# A Nanobody on a Bacterial Lipoyl Domain: A Study in Side-Chain Choice

The target is a lipoyl domain-containing protein from bacteria, and the sequence studied may be one domain of a longer chain. Domains of this family typically carry a lipoyl group on a lysine and use it to shuttle reaction intermediates between enzyme active sites.

Target sequence: MDVTVHGDLLGDEEEAELTAWLVADGTAVESGQPIAELETGKASVEFTAPAAGTLSILVGAGEVVAADTVVARLA

The binder is a nanobody, a single antibody domain that usually reaches its target through three loops, CDR1, CDR2 and CDR3.

Starting nanobody: QVQLQESGGGLVQAGGSLRLSCAASGSDLSDYPTTWYRQAPGKQREWVATMLISGKNFYASSVEGRFTLSRDNAKNTVYLQMNSLKPEDTAVYYCNLLIGNVGYWGQGTQVTVSS

Backbone model:
């Protein structure tokens, strides 16, 4: 399952920095668990897991991501 | 080196309260996110609650409204206040401190809720 930063999360911003992951790569996570923080030009936004599964990180902390970027996978 | 020590577990009756502590050495808890997990016998470890660096707290739906995170920076300790405890809350509780890409775990503290 792809973990995607949807445009709704960014509001009217085009990009966000993925400032931190809140769990280690390979961690089993649950739906609603916060897994990353994003920073837009306006605000910090918490990104929560869309489903349970083992998280595989694709985009490192410090990267700038656009809306609809796949940043991780859940297995 | 970074070490975490959970404490405050024990035997309590249903409806009772306990406060768990996660004390850290070798790093400041206020600089990193802290997460509580629990594991009951024969079950997979499950997420309980997360405290972000900002102080914003997230809770699993099974505990929201009953459990509350707090932090004492002077003691380098995160607390999990557990109220209205149920037999289903019986588990070993672990705290996890994430520094960079590395998660540090404590040894766990047993919570047993009986009726």
């Amino acid at each position: 399952m792809d973990v995607t930063v949807h445009g709704d999360l960014l509001g009217d911003e085009e990009e966000a920095e993925l400032t931190a992951w809140l769990v280690a790569d390979g961690t089993a996570v649950e739906s609603g668990q916060p897994i990353a923080e994003l920073e837009t030009g306006k605000a910090s936004v918490e990104f929560t897991a869309p489903a349970a599964g083992t998280l595989s990180i694709l985009v490192g902390a410090g990267e700038v991501v656009a809306a609809d970027t796949v940043v991780a996978r859940l297995a | 080196q970074v070490q975490l020590q959970e404490s405050g577990g024990g035997l309590v009756q249903a409806g009772g309260s306990l406060r768990l502590s996660c004390a850290a050495s070798g790093s400041d808890l206020s600089d990193y996110p802290t997460t509580w997990y629990r594991q009951a016998p024969g079950k997979q470890r499950e997420w309980v609650a997360t405290m972000l660096i900002s102080g914003k707290n997230f809770y699993a739906s099974s505990v929201e409204g009953r459990f509350t995170l707090s932090r004492d920076n002077a003691k380098n300790t995160v607390y999990l206040q557990m109220n209205s405890l149920k037999p289903e809350d019986t588990a070993v509780y672990y705290c996890n401190l994430l520094i960079g890409n590395v998660g540090y775990w404590g040894q766990g503290t047993q919570v047993t809720v009986s009726s």

Residues are numbered sequentially along each chain, not by an antibody scheme. The structures were modelled, and whether a swap raised, lowered or preserved binding was likewise judged by computation, not by measurement.

The site on the target mixes greasy and acidic surface. Its loops supply Leu22, Val23, Ala24, Glu30, Ser31, Gly32, Gln33 and Pro34; its strands add Ala20, Trp21, Thr27, Glu37, Glu46 and Thr48.

In the starting model, the nanobody's CDR3 residue Leu98 lay against target Leu22, Val23 and Ala24, while Pro33 in CDR1 also met Leu22. In CDR2, Thr50 touched Pro34, Leu52 touched Leu22 and Glu46, and Phe58 covered Pro34 and Glu46. Lys56 formed a salt bridge with target Glu46. The framework contributed too: Tyr37 hydrogen-bonded to Gln33, and Trp47 lay over Glu30, Gly32, Gln33 and Pro34, with its backbone hydrogen-bonded to Glu30. One feature looked unfavorable, the nanobody's Glu46 sitting near the target's Glu30, acid beside acid.

Each trial below changed the best design so far, called the baseline.

## 1. T50K + N101R

The first trial joined a CDR2 swap, T50K, to a CDR3 swap, N101R. The pair was predicted to diminish binding severely, so the starting design remained the baseline.

Thr50 had rested against target Pro34, and Asn101 had only grazed Ala24. With Lys50 and Arg101 in place, the model no longer settled on a reliable arrangement, so there were no new contacts to compare. Two long, positively charged side chains had replaced smaller neutral ones, which may have suited the nonpolar Pro34 and Ala24 poorly. The trial cannot say which swap did the harm.

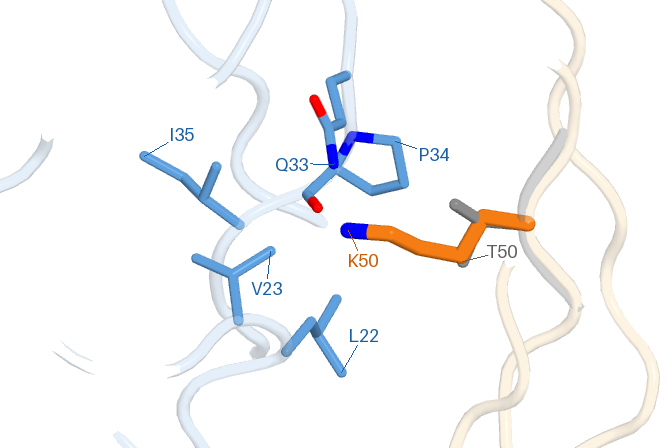
T50K, laid onto the earlier design's pose, with the old side chain in gray, the new one in orange and target residues, including Leu22, Gln33 and Pro34, in blue. In every panel, a dashed line is a polar contact in that particular model; the discussion ignores those that don't recur across predictions.

## 2. L52V + N101D

This trial trimmed a CDR2 side chain with L52V and placed an acid in CDR3 with N101D. By the model, the double variant was more likely to bind, and it became the new baseline, carrying both swaps forward.

Leu52 had touched target Leu22 and Glu46. Val52 kept both neighbors and added Pro34. Residue 101 made only a marginal contact with Ala24, before and after. The broader contact of the smaller, still nonpolar valine may have helped, but the swaps came together, and the gain cannot be assigned to either one.

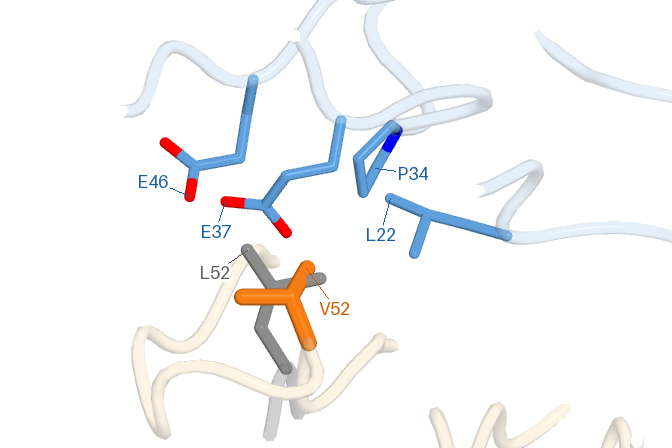
L52V beside target Leu22, Pro34, Glu37 and Glu46.

## 3. T50Y + S54R

Two CDR2 positions changed here: T50Y brought in an aromatic ring, and S54R a long positive charge. Binding was predicted to fall sharply, and the baseline was kept.

In the baseline, Thr50 met target Pro34, while Ser54 sat at the fringe of Glu37 and Glu46. Arginine might have been expected to welcome those two acids, yet the variant had no dependable modelled placement, so no such pairing could be read from it. Tyrosine is much larger than threonine and may have been too bulky beside Pro34, though the effect of S54R cannot be separated from it.

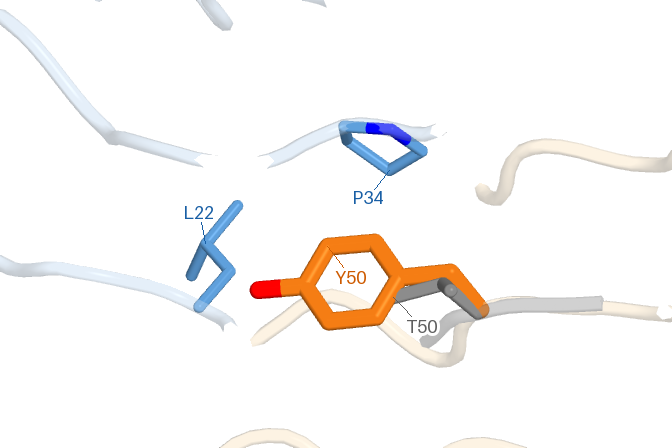
T50Y, laid onto the earlier design's pose, near target Leu22 and Pro34.

## 4. T50F + V52Y

Next, two neighboring CDR2 side chains were exchanged for aromatic ones, T50F and V52Y. The model rated this variant far less likely to bind than the baseline, which therefore stood.

Thr50 had been in contact with target Pro34, and Val52 with Leu22, Pro34 and Glu46. Once both had been enlarged, the predicted complex lost its definition and offered no trustworthy contacts. The likeliest reason is size: two big rings replaced two compact side chains that shared Pro34. How much each contributed remains open.

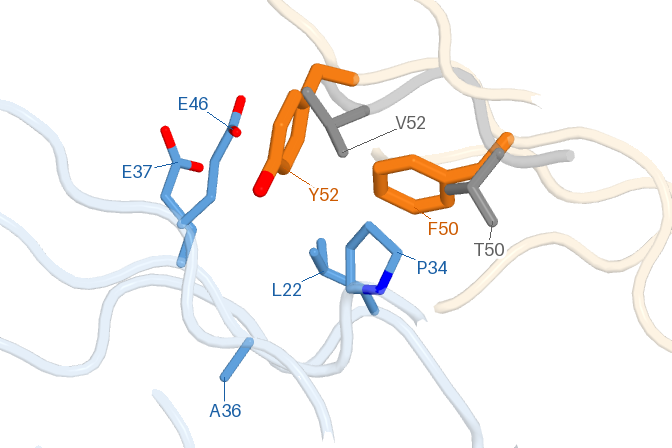
V52Y and T50F near target Leu22, Pro34, Ala36, Glu37 and Glu46.

## 5. T50A

Position 50 was now changed alone, to the small side chain of alanine. T50A was predicted to diminish binding, a plain loss rather than a collapse, and Thr50 stayed in the baseline.

Ala50 still touched target Pro34, and elsewhere the nanobody's Ser54 gained a hydrogen bond to Glu37. The listed contacts therefore do not account for the loss. Alanine is smaller than threonine and lacks its hydroxyl group, so it may simply have filled this spot less well.

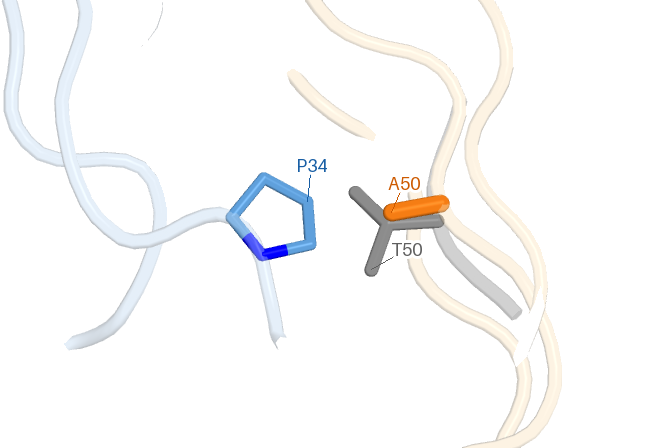
T50A beside target Pro34.

## 6. S54H

S54H placed a larger, polar ring in CDR2. Predicted binding was essentially unchanged, and the baseline retained Ser54.

Ser54 had only brushed target Glu37 and Glu46. In the variant, the backbone of His54, not its side chain, hydrogen-bonded to Glu37. Meanwhile Val52 lost its contact with Leu22, and Lys56 its salt bridge with Glu46. The new bond may have offset those losses, leaving little net effect.

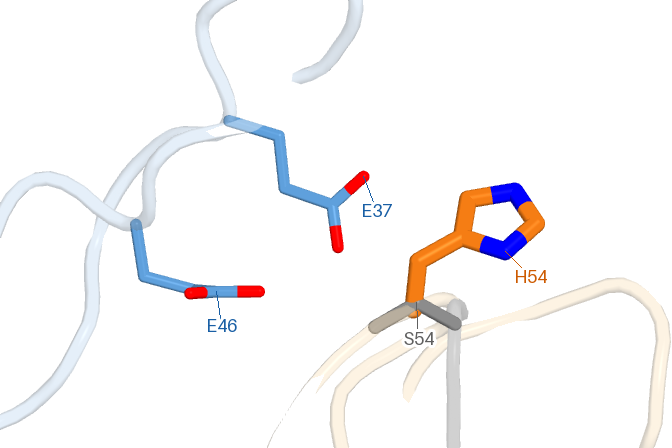
S54H near target Glu37 and Glu46.

## 7. D101F

In CDR3, D101F exchanged a small acid for a large, greasy ring. The variant was less likely to bind, by the model, and Asp101 was retained.

Both residues had the same slight contact with target Ala24, so the contacts do not explain the result. The added ring found no new partner on the target; a large nonpolar group left without one may be a cost in itself.

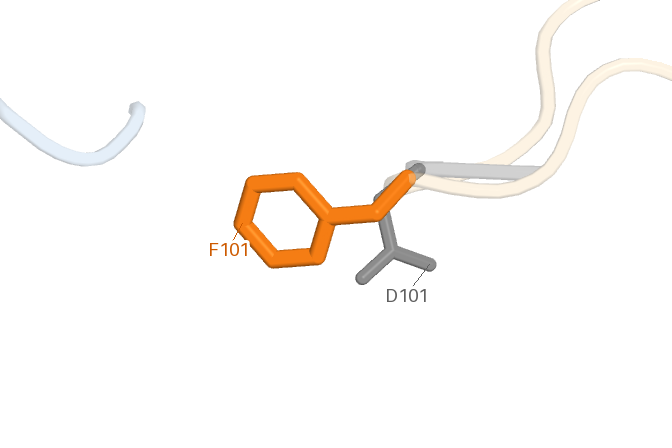
D101F, with no target residue close enough to be drawn.

## 8. V52K

V52K tested a long, positively charged side chain at a central CDR2 position. Its predicted effect was a large loss of binding, and Val52 was kept.

Val52 had touched target Leu22 and Pro34, both nonpolar, as well as the acidic Glu46. With Lys52, the model could not place the nanobody convincingly. An acid nearby might seem to invite a lysine, but the charge probably fitted badly against Leu22 and Pro34. Because this swap was made alone, the predicted loss belongs to it.

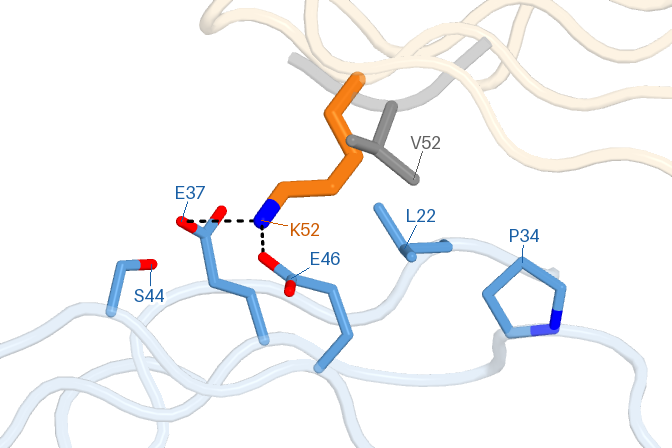
V52K near target Leu22, Pro34, Glu37, Ser44 and Glu46.

## 9. I53K + N57L

This trial altered two CDR2 residues in opposite senses: I53K added charge, and N57L removed polarity. The model saw no meaningful difference in binding, and neither swap was adopted.

Ile53 had made only light contact with target Ala20 and Glu37, and Lys53 held no lasting contact at all. Residue 57 had none before or after. Side chains so loosely engaged would be expected to matter little, although opposing small effects could also have cancelled out.

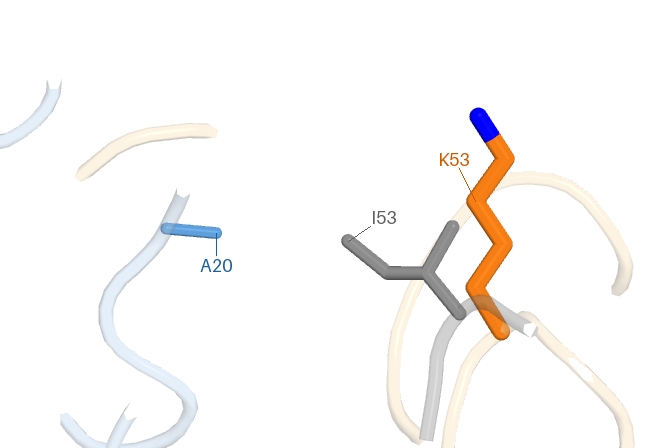
I53K near target Ala20.

## 10. P33E

P33E put a negative charge in CDR1. It was predicted to diminish binding, so Pro33 stayed.

Pro33 had rested on target Leu22, and Glu33 still did, but Val52 in CDR2 lost its own contact with that leucine. A charged side chain is a poor companion for a greasy one, which may account for the weaker prediction.

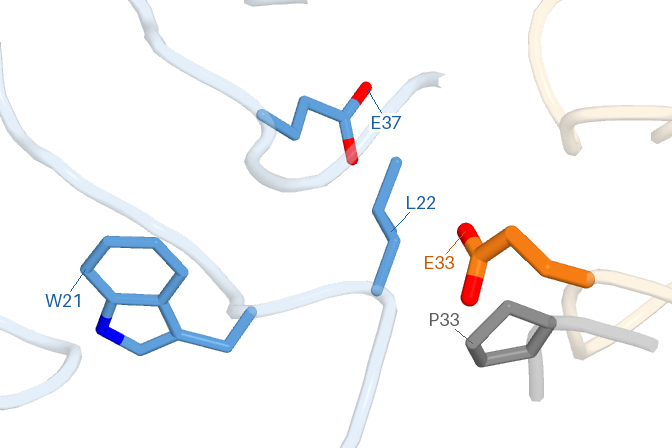
P33E near target Trp21, Leu22 and Glu37.

## 11. G103E

Here a CDR3 glycine, which has no side chain to offer, was replaced by glutamate: G103E. The swap was predicted to boost binding strongly and became part of the new baseline, alongside Val52 and Asp101.

Gly103 had held no steady contact with the target; Glu103 lay against Ala24. The extra surface covered by the longer side chain plausibly helped, but one contact with a small residue seems modest for so large a predicted gain. Part of the effect remains unexplained.

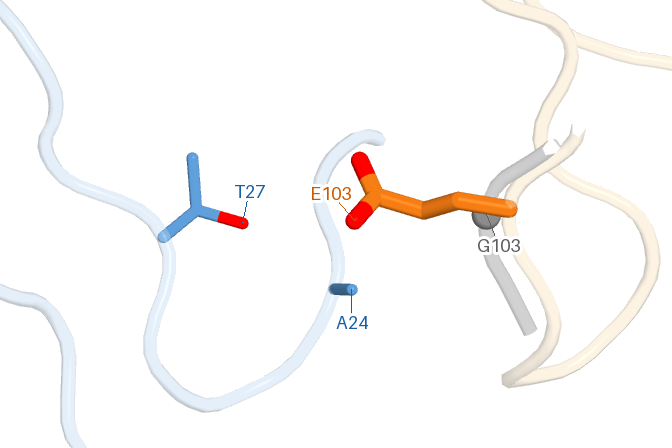
G103E near target Ala24 and Thr27.

## 12. L98Y

L98Y exchanged one large, mostly nonpolar CDR3 side chain for another, this one aromatic. Predicted binding held level, and Leu98 was retained.

Leu98 had covered target Leu22, Val23 and Ala24. Tyr98 kept all three and also reached Trp21. Both side chains can cover a greasy surface, which fits the even result; the additional neighbor brought no predicted advantage.

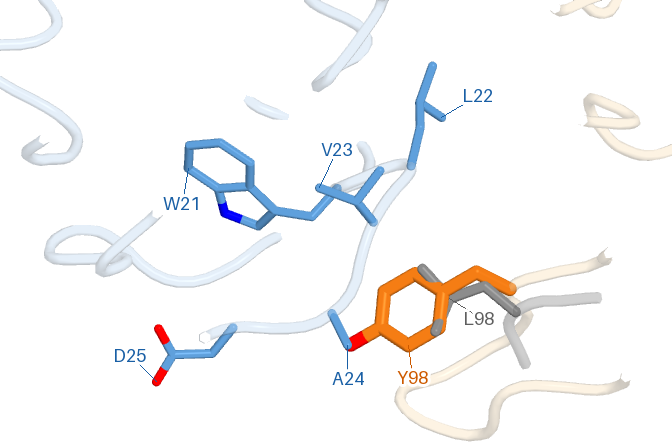
L98Y among target Trp21, Leu22, Val23, Ala24 and Asp25.

## 13. I53K

I53K returned, this time alone and on the newer baseline. Once more the model found binding about equal, and Ile53 remained.

Both Ile53 and Lys53 made only a glancing contact with target Glu37. Nearby, Ser54 lost a hydrogen bond to Glu46. Lysine's charge is opposite to that of Glu37, but with so slight a contact it may have had little to contribute.

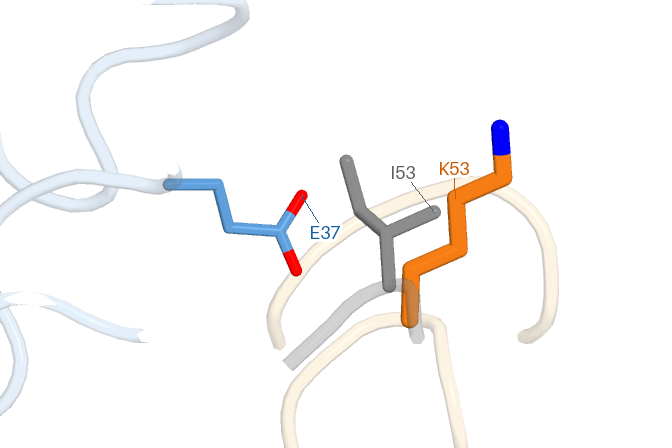
I53K near target Glu37.

## 14. V52Y + S54N

V52Y was tried again, now paired with S54N, a modest change from one polar CDR2 residue to another. The pair was far less likely to bind than the baseline, by the model, and was set aside.

This time contacts could be read. Tyr52 kept target Leu22 and Glu46 and gained Glu37, but lost the Pro34 contact that Val52 had made. Asn54 preserved the hydrogen bond Ser54 had formed with Glu46. The bulk of tyrosine may explain the drop, although S54N was never tested by itself.

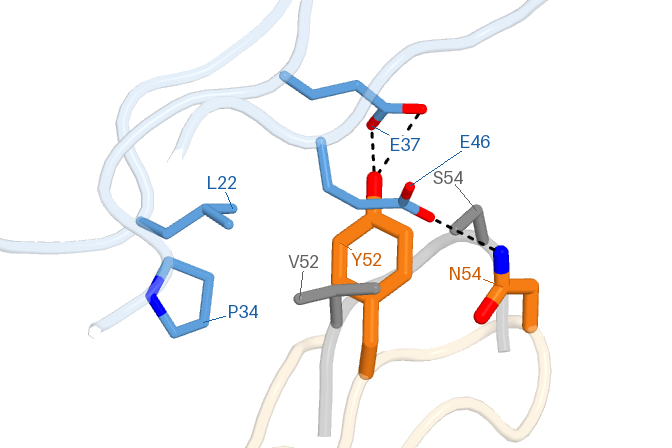
V52Y and S54N near target Leu22, Pro34, Glu37 and Glu46.

## 15. P33A

P33A gave CDR1 a small, neutral side chain. The model favored it over the baseline, predicting a plain gain in binding, and Ala33 was carried forward with Val52, Asp101 and Glu103.

Pro33 and Ala33 both touched target Leu22, so the contact list does not reveal the source of the gain. Alanine is smaller than proline while still nonpolar, and may have sat more comfortably beside the leucine.

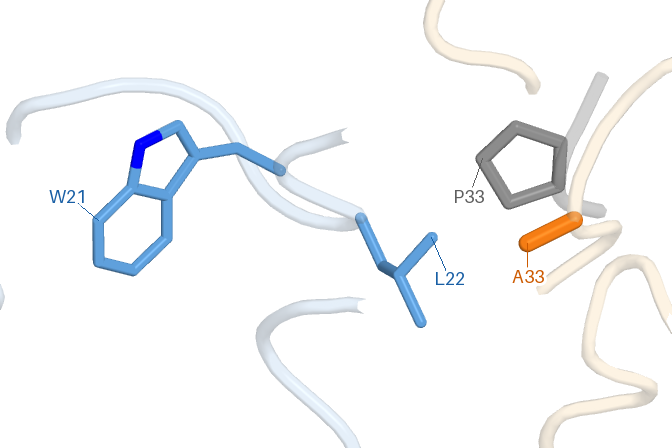
P33A near target Trp21 and Leu22.

## 16. K56N + L98Q

This trial removed a charge from CDR2 with K56N and a greasy side chain from CDR3 with L98Q. Together they were predicted to diminish binding, and the baseline was unchanged.

Lys56 had formed a salt bridge with target Glu46; Asn56 only skimmed that residue. Leu98 had covered Trp21, Leu22, Val23 and Ala24. Gln98 lost Trp21, though its side chain gained a hydrogen bond to the backbone of Ala24. Val52 and Ile53 also lost contact with Leu22. Losing an attraction between opposite charges is a reasonable explanation, but the cost cannot be divided between the swaps.

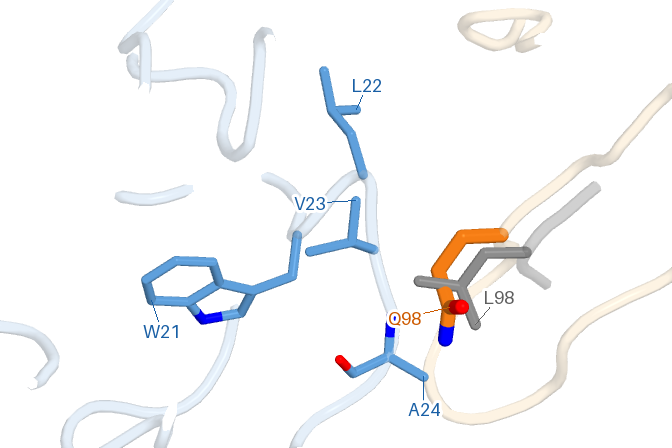
L98Q near target Trp21, Leu22, Val23 and Ala24.

## The final design

The best design was the one reached with P33A. It differs from the start by P33A, L52V, N101D and G103E, and it was predicted to bind far better, with a confidently modelled interface.

Final nanobody: QVQLQESGGGLVQAGGSLRLSCAASGSDLSDYATTWYRQAPGKQREWVATMVISGKNFYASSVEGRFTLSRDNAKNTVYLQMNSLKPEDTAVYYCNLLIGDVEYWGQGTQVTVSS

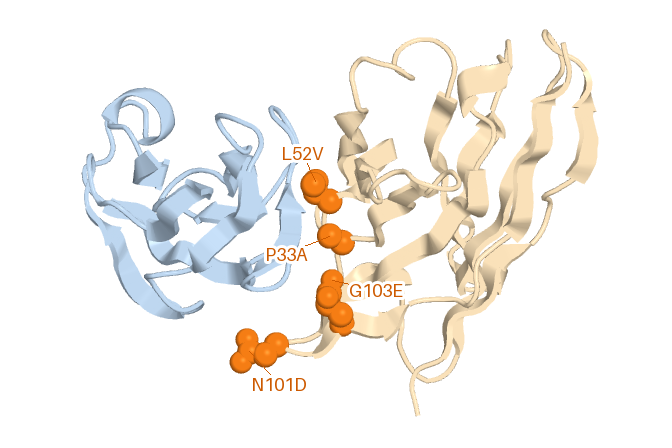
The whole final complex, with the target in pale blue, the binder in pale orange and the side chains that differ from the start as orange spheres.

## What this target wants from a binder

The predictions favor a nanobody that covers the target's greasy patch, Leu22 to Ala24 and Pro34, with side chains of suitable size, and meets the acidic edge at Glu46 with a well-placed positive charge.

Position 52 is central and favors compact, nonpolar valine. Lysine alone was predicted to be very damaging, and tyrosine fared badly with two different partners. Position 50 favors threonine: alanine alone was predicted to be weaker, while lysine, tyrosine and phenylalanine appeared only in pairs that did much worse.

At position 33, the predictions favor something small and uncharged: alanine over proline, and proline over glutamate. Position 98 wants a broad, largely nonpolar side chain, with leucine and tyrosine about equal. Glutamine did worse there, but only alongside K56N. Position 103 favors glutamate over glycine, the largest gain from a single swap.

Lys56 is worth keeping for its salt bridge with Glu46, though with some doubt: its loss was tested only with L98Q, and S54H lost the same bridge in the model without a predicted penalty. Among framework residues, Tyr37, Trp47 and Phe58 appear to support the interface, but none was varied.

Position 53 tolerates lysine without benefit, and Ser54 can become histidine at no predicted cost. At position 101, aspartate is favored over phenylalanine.

What to avoid is bulk or charge pressed against Leu22 and Pro34, and positive charge added merely because an acid lies nearby. V52K and I53K both placed a lysine near target glutamates, and neither was predicted to improve binding.